# Design review: a nanobody against a plasmid stabilization system protein

This site poses a problem of mixed chemistry. On a largely helical face of a plasmid stabilization system protein from Gammaproteobacteria, hydrophobic side chains lie among acidic and other polar groups. A binder has to cover the former while compensating the latter for any water it displaces.

Target sequence: MRFEYSFAFRDQLHDRFYYLARHIGQIATQELLDSFIAGFEGRVNGHPESTPLCIEAADLGFTTYHDYVDPKLQLRAIYRFSESEGIVYPLLFLSTKQSIRQALIQYCLRQ

Starting nanobody (VHH): DVQLVESGGGLVQPGGSLRLSCAASESLFGFSAIAWYRQGPGEQRELVAVIRMGGITTYADSVKGRFTISRDNAKNMVYLLMSNLRPEDTAVYYCNRPHYTPWGQGTQVTVSS

Structure prediction before any mutation:
């Protein structure tokens, strides 16, 4: 299954990297974030609809968005799946403490 | 889905050099750590070198000073330049993202007099 990460996702991942690196160092941060991505892709590969629908996205009219959460790392990926293309589109990378609604609004305004 | 494809292996004499290539088709290439591993006959796969975001590298002690890992984000390529090769470096070489279980076919390196 193919993954195509949005610019917003990449920017958020990059920002999280440098924030964490100031506290735990770059090597540990890389390991942590690579582990999150591997877990996300492993869960979604072959079963892209196995995660809950994103309610905040549905409220904004995006009824096919999914919410992947790693409860140990307290990180999440908001993504959509295109069955016709066989492509997963990870749209937003967030902590579980961030507002999904605000992040979605900013994503839609800045595309 | 194979995300990384190894190439550039071959037969070389001891003391020779070889450059391995790792071609990526993955959109997080510039972020993810990429590592070279090798597996000799009857051996477990071992880590050889890692390149991380920001260009931070780590090498196995057995290759330090002889091997150089580098990354070209514009071409989505990672390279392993191997110098002063020894018979002990004979192995199948793999590139992968740490924590990923699917492995490519690898590329055979044979160092023989």
């Amino acid at each position: 299954m193919r993954f195509e990460y949005s610019f917003a996702f990449r920017d958020q991942l990059h920002d999280r990297f440098y924030y964490l690196a100031r506290h735990i160092g770059q090597i540990a941060t890389q390991e942590l974030l690579d582990s999150f991505i591997a877990g996300f892709e492993g869960r979604v590969n072959g079963h892209p609809e196995s995660t809950p629908l994103c309610i905040e996205a549905a409220d904004l009219g995006f009824t096919t968005y999914h919410d992947y959460v790693d409860p140990k790392l307290q990180l999440r990926a908001i993504y959509r799946f295109s069955e016709s293309e066989g492509i997963v589109y990870p749209l937003l990378f967030l902590s579980t403490k961030q507002s999904i609604r605000q992040a979605l609004i900013q994503y839609c305004l800045r595309q | 889905d194979v995300q990384l494809v190894e190439s550039g292996g071959g037969l070389v004499q001891p003391g020779g050099s070889l450059r391995l290539s790792c071609a990526a088709s993955e959109s997080l290439f510039g972020f993810s750590a990429i590592a070279w591993y090798r597996q000799g006959p009857g051996e477990q796969r071992e880590l050889v070198a890692v390149i991380r975001m920001g260009g931070i590298t780590t090498y196995a002690d057995s290759v330090k000073g002889r091997f150089t890992i580098s990354r070209d984000n514009a071409k989505n390529m990672v390279y392993l330049l191997m110098s002063n090769l020894r018979p002990e470096d004979t192995a199948v070489y793999y590139c992968n993202r740490p924590h990923y279980t699917p492995w490519g076919q690898g590329t055979q390196v044979t160092v023989s007099s």

All structures here are modelled, so every effect on binding should be read as a prediction rather than a measurement. Residues are numbered sequentially along each chain, not by an antibody scheme. Each candidate mutates the current lead, initially the starting nanobody, and is compared with it.

## CDR1 and the hydrophobic patch

The CDR1 mutation L28E is strongly disfavored by the calculation. Binder L28 rests against target Y5, R10, L13 and I37, whereas the glutamate variant has no reliable placement. Burying a carboxylate among these mostly nonpolar groups probably costs more than the nearby arginine can repay.

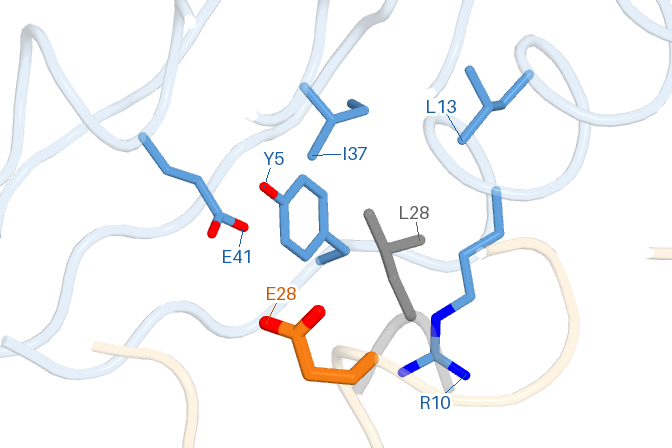
L28E is overlaid on the earlier pose near target Y5, R10, L13 and I37, with the old side chain gray, the new one orange and target residues blue. Only one of the repeated predictions is pictured each time, with dashes for its possible hydrogen bonds; some don't hold up in repeat predictions, and the text doesn't count them.

F31L, in the same loop, comes out ahead in the prediction and becomes the current lead. The phenylalanine contacts target L13, F17 and L33; the leucine meets R10, L13 and H14, keeping the backbone hydrogen bond to target Q30. The smaller side chain may fit more easily along this helix. The gain comes even though binder L28 loses target L13, and binder Y100 loses its packing on target A38 and its hydrogen bond to E41.

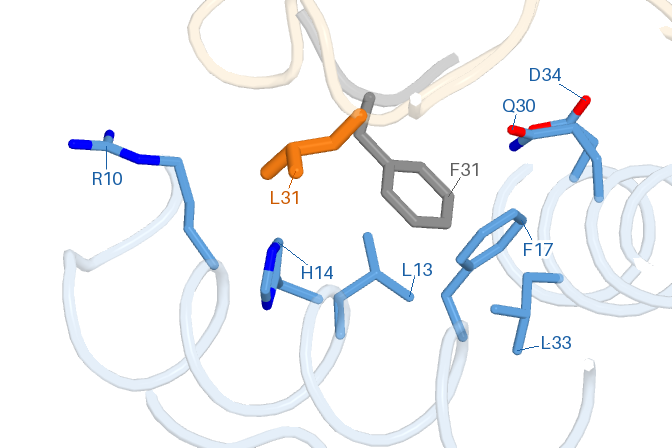
F31L is shown with target R10, L13, H14, F17, Q30 and L33.

With L28R, the modelled interaction gets much weaker. Arginine forms a salt bridge with target E41 but gives up the leucine's contacts with Y5, R10 and I37. Binder L31 and M53 gain some packing, while L31 loses its backbone hydrogen bond to target Q30. The new charge pair appears to be poor compensation for the lost nonpolar fit.

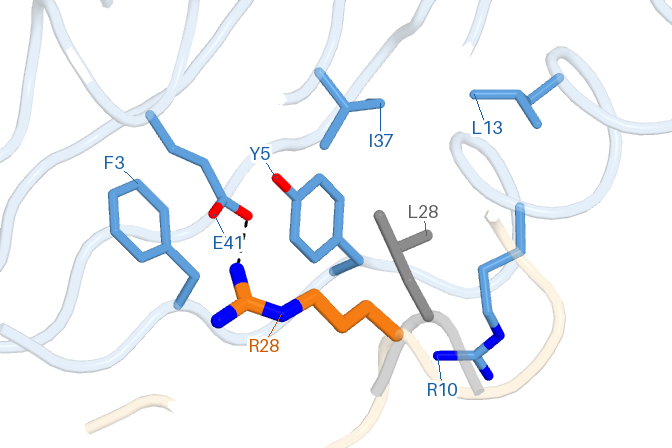
L28R is shown with target Y5, R10, I37 and E41.

## CDR3 at the acidic helix and CDR1 near the target's N-terminus

P98Y, in CDR3, is predicted to be deleterious. Proline only grazes target D34, and tyrosine only grazes E31. Meanwhile CDR1 rearranges: binder L28 loses target I37, binder L31 trades target R10 and L13 for Y5 and F9, and the backbone of binder E26 bonds to target R10. The cost may therefore arise away from the mutation.

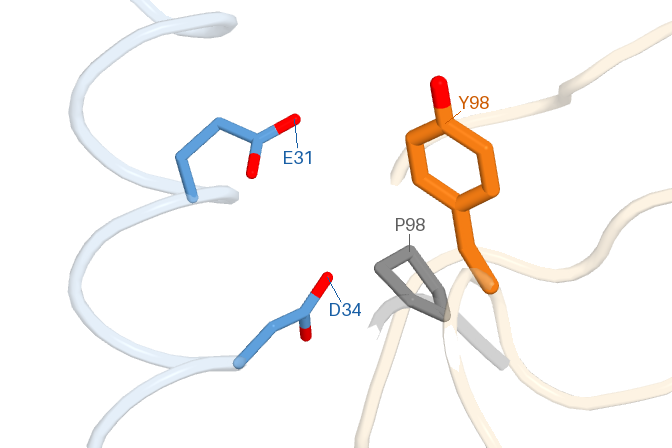
P98Y appears beside target E31 and D34.

The CDR1 candidate S27P falls far behind in the prediction. Binder S27 hydrogen-bonds to the backbone of target Y5, and the variant yields no dependable pose. Proline lacks the hydroxyl and restricts the loop's backbone, either of which could matter.

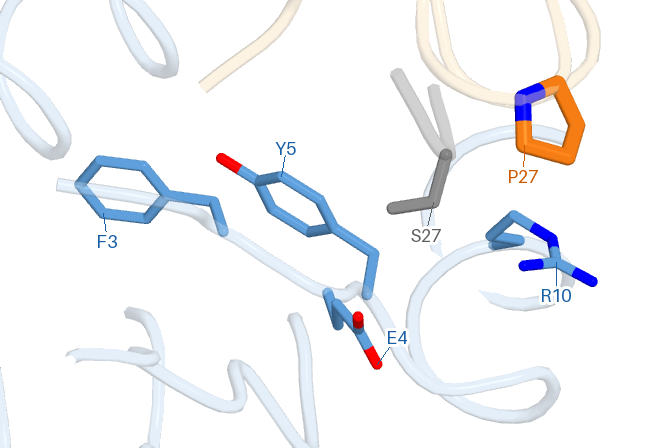
S27P is overlaid on the earlier pose beside target F3, E4, Y5 and R10.

The calculation heavily disfavors R97K in CDR3. The arginine makes a salt bridge with target E41, but with lysine the complex cannot be placed with confidence. Since the charge is conserved, arginine's reach and its several hydrogen-bond donors are the likely difference.

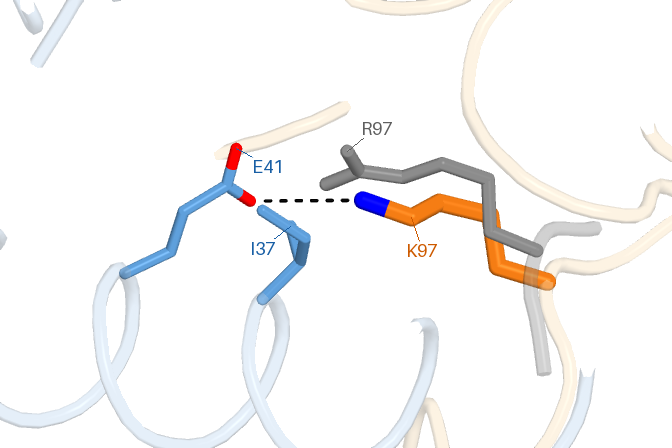
R97K is shown with target I37 and E41.

L28Q weakens the modelled interaction. Glutamine merely brushes target F3, leaving the leucine's partners Y5, R10 and I37. The backbones of binder E26 and G30 gain hydrogen bonds to target R10 and H14, respectively, while binder L31 loses its bond to target Q30. Even an uncharged polar group seems ill suited to this patch.

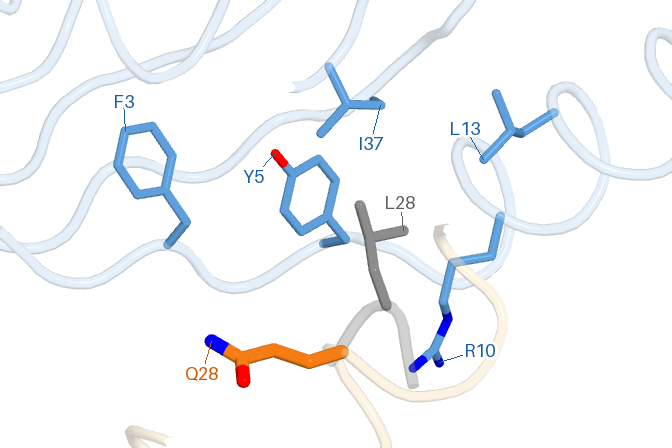
L28Q appears among target F3, Y5, R10 and I37.

Together, A33S in CDR1 and P98R and H99F in CDR3 are predicted to be highly deleterious. In the current lead, binder A33 lies against target Q30 and bonds through its backbone to D34, which binder P98 just reaches. Binder H99 hydrogen-bonds to target E31 and contacts E31, D34 and S35. The variant has no trustworthy pose. Phenylalanine cannot make histidine's hydrogen bond, but the blame cannot be assigned to one mutation.

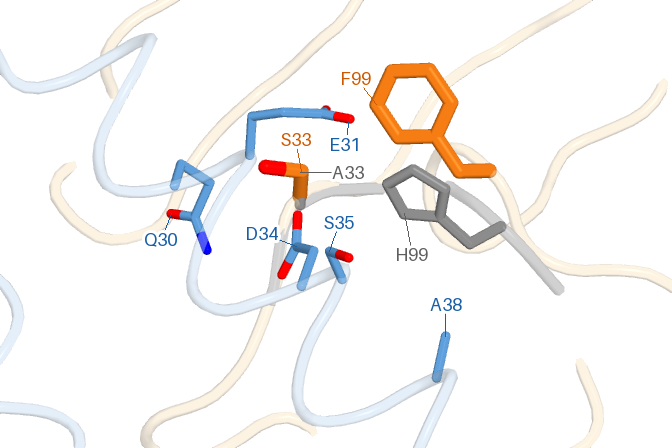
H99F and A33S are overlaid on the earlier pose near target Q30, E31, D34 and S35.

## CDR2 beside target I27

T58V, in CDR2, comes out far behind in the prediction. Threonine makes marginal contact with target I27, valine makes no persistent contact, and binder S27 gains a backbone hydrogen bond to target R10. These small changes do not explain so large an effect.

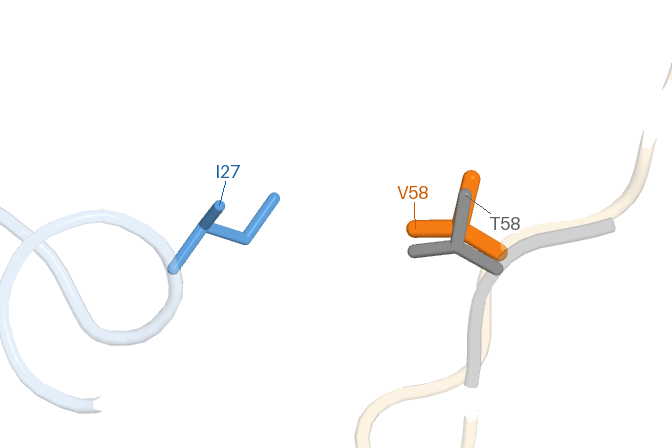
T58V is shown with target I27.

I56N also makes the modelled interaction much weaker. Binder I56 sits against target Q26 and I27, and the variant's placement is uncertain. A polar amide is plausibly a poor replacement for hydrocarbon next to the target's isoleucine.

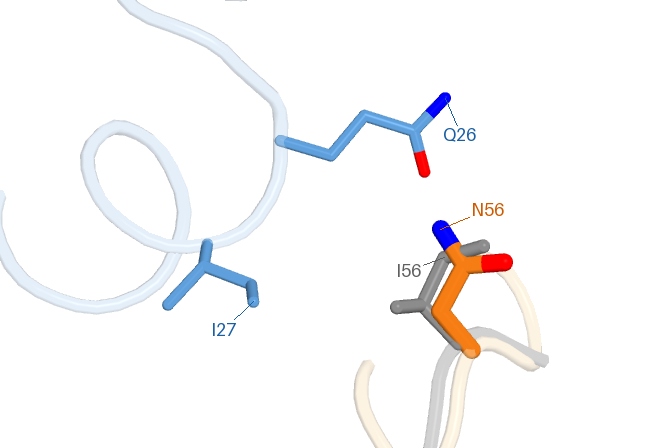
I56N is overlaid on the earlier pose beside target Q26 and I27.

## CDR1 around target Y5

S27N is disfavored by the calculation. The serine's hydrogen bond to the target Y5 backbone gives way to contact with E4 and a backbone bond to R10. Binder L31 and M53 add packing, but binder L28 loses target Y5 and I37, and binder L31 loses its bond to target Q30. Taken with S27P, this suggests that serine helps position the loop.

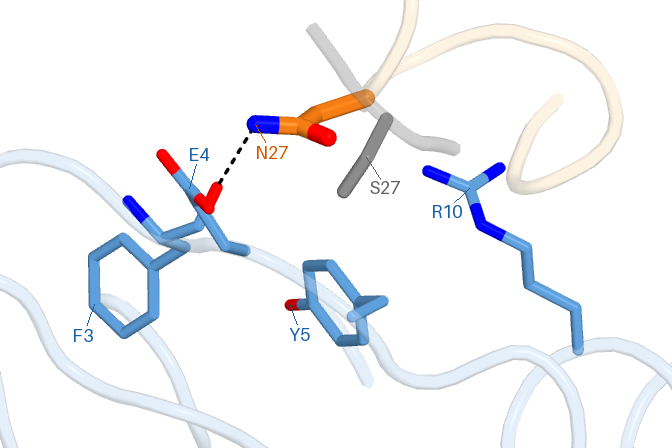
S27N appears with target F3, E4, Y5 and R10.

L28F comes out behind in the prediction. Phenylalanine keeps none of the leucine's contacts with target Y5, R10 and I37 and finds no lasting replacement. Hydrophobicity alone is apparently not enough here.

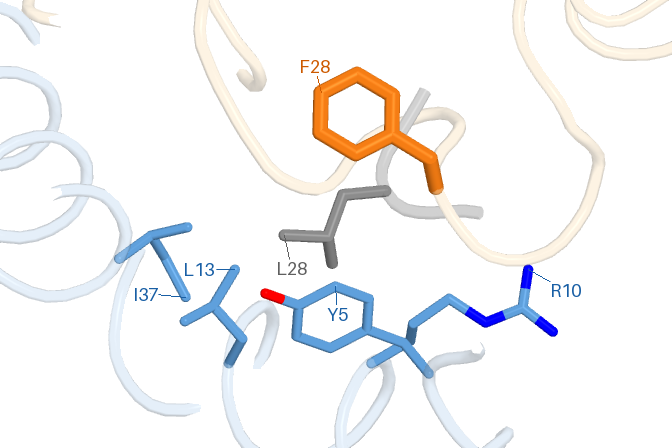
L28F is shown with target Y5, R10, L13 and I37.

For L28Y, the predicted effect is strongly deleterious. The leucine's packing is lost to a model with no well-defined pose. With both aromatic rings disfavored, the patch seems to prefer a compact, branched aliphatic shape, and tyrosine's hydroxyl may add a burial penalty.

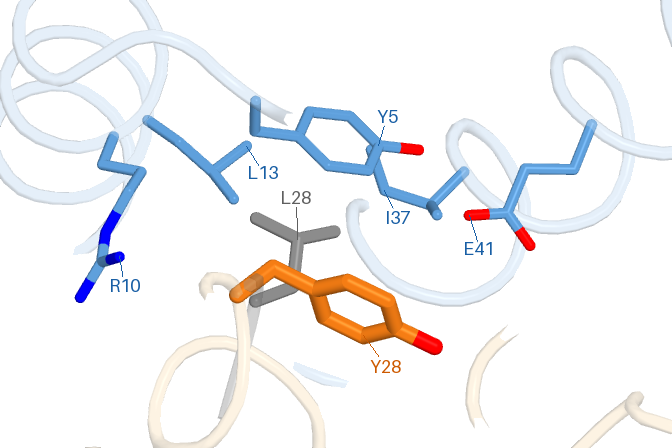
L28Y is shown with target Y5, R10, L13, I37 and E41.

## The loops around target Q30 and D34

Combining R52L and G54W in CDR2 with H99Y in CDR3 greatly weakens the modelled interaction. In the current lead, binder R52 lies along target I27 and Q30, binder G54 skims target Y18, and binder H99 engages target E31, D34 and S35. No reliable pose emerges for the variant. Added bulk or loss of the histidine's hydrogen bond could be responsible, but the effects cannot be separated.

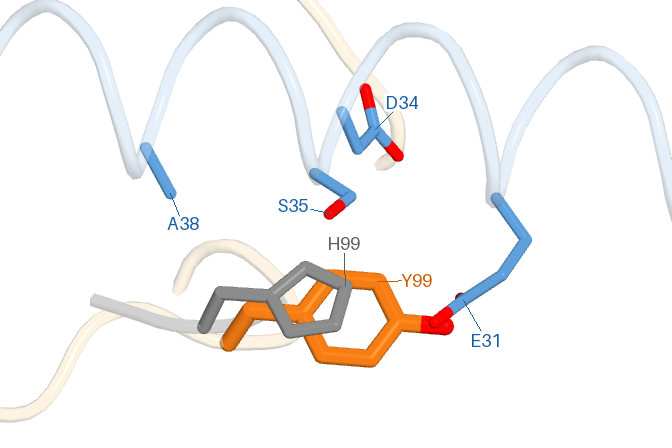
H99Y is overlaid on the earlier pose near target E31, D34, S35 and A38.

S32I, in CDR1, is predicted to be beneficial and joins F31L in the current lead. Serine and isoleucine both make only glancing contact with target Q30 and D34, so the contacts do not explain the gain. The β-branched side chain might steady the loop.

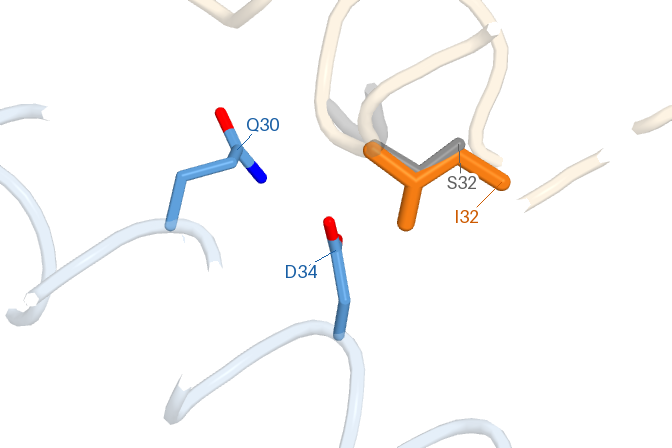
S32I appears beside target Q30 and D34.

The CDR2 mutation M53S is strongly disfavored by the calculation. Methionine reaches target H14 and F17 while its backbone bonds to Q30; the serine variant cannot be positioned reliably. Serine has the same backbone groups, so the missing long, nonpolar side chain is the likelier cause.

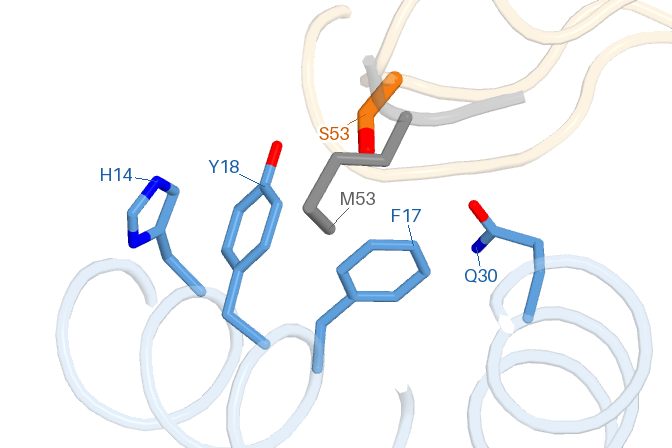
M53S is overlaid on the earlier pose near target H14, F17, Y18 and Q30.

With R52F, the modelled interaction gets weaker. Phenylalanine keeps the arginine's contacts with target I27 and Q30, and binder L31 and M53 gain packing against target H14 and Y18, respectively. The contacts thus leave the loss unexplained, although a positive charge may suit the nearby acidic surface.

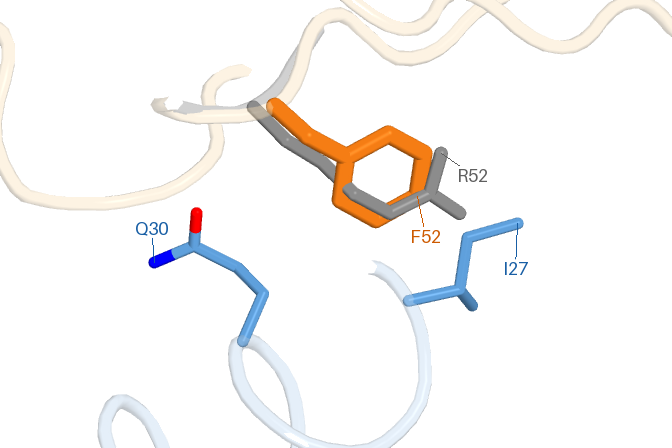
R52F is shown with target I27 and Q30.

A candidate with G55D in CDR2 and P98R and Y100N in CDR3 is favored by the calculation and becomes the current lead. Binder position 55 has no stable target contact before or after. Binder R98 lightly touches target E31 as well as D34, position 100 shifts its faint contact from target E41 to A38, and binder H99 loses target S35. Arginine near these carboxylates could help electrostatically, but no mutation is isolated, and P98R also occurs in the disfavored combination with A33S and H99F.

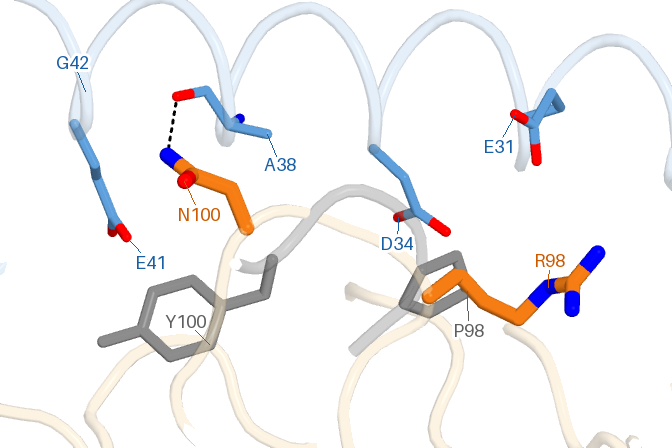
P98R and Y100N are shown with target E31, D34, A38 and E41.

## The whole interface

The best design carries F31L, S32I, G55D, P98R and Y100N, and comes out far ahead of the starting nanobody in the prediction, with a confidently modelled interface.

Final sequence: DVQLVESGGGLVQPGGSLRLSCAASESLFGLIAIAWYRQGPGEQRELVAVIRMGDITTYADSVKGRFTISRDNAKNMVYLLMSNLRPEDTAVYYCNRRHNTPWGQGTQVTVSS

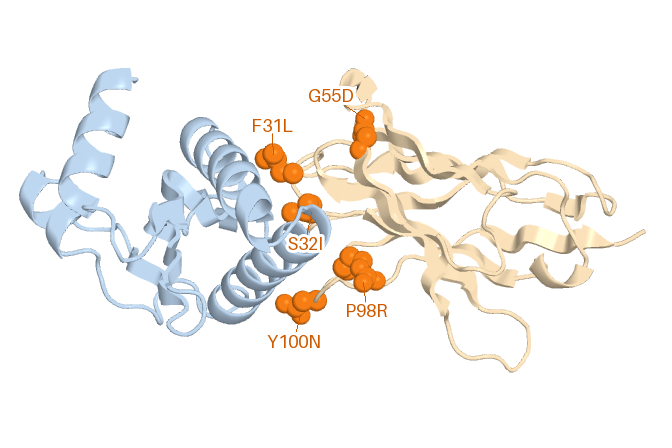
The final complex shows the target in pale blue and the binder in pale orange, with side chains that differ from the start as orange spheres.

The predictions favor aliphatic side chains on the target's nonpolar surface: binder L28 against target Y5 and I37, binder L31 against target R10, L13 and H14, and binder M53 against target H14 and F17. Binder I56 adds packing on target Q26, and binder R52, preferred to phenylalanine, covers target I27 and Q30.

They also favor specific polar partners. Binder S27 bonds to the target Y5 backbone, and binder R97 pairs with target E41. Binder H99 bonds to target E31, though it is never mutated alone. The binder backbone bonds to target Q30 at positions 31 and 53, and to target D34 at position 33.

The calculations argue against charged, polar or aromatic replacements for binder L28, proline or asparagine at 27, small polar residues at 53 and 56, valine at 58, lysine at 97 and tyrosine at 98. They favor keeping the main contacts, with leucine at 31, and adjusting positions that scarcely meet the target: isoleucine at 32, and D55, R98 and N100 as a set.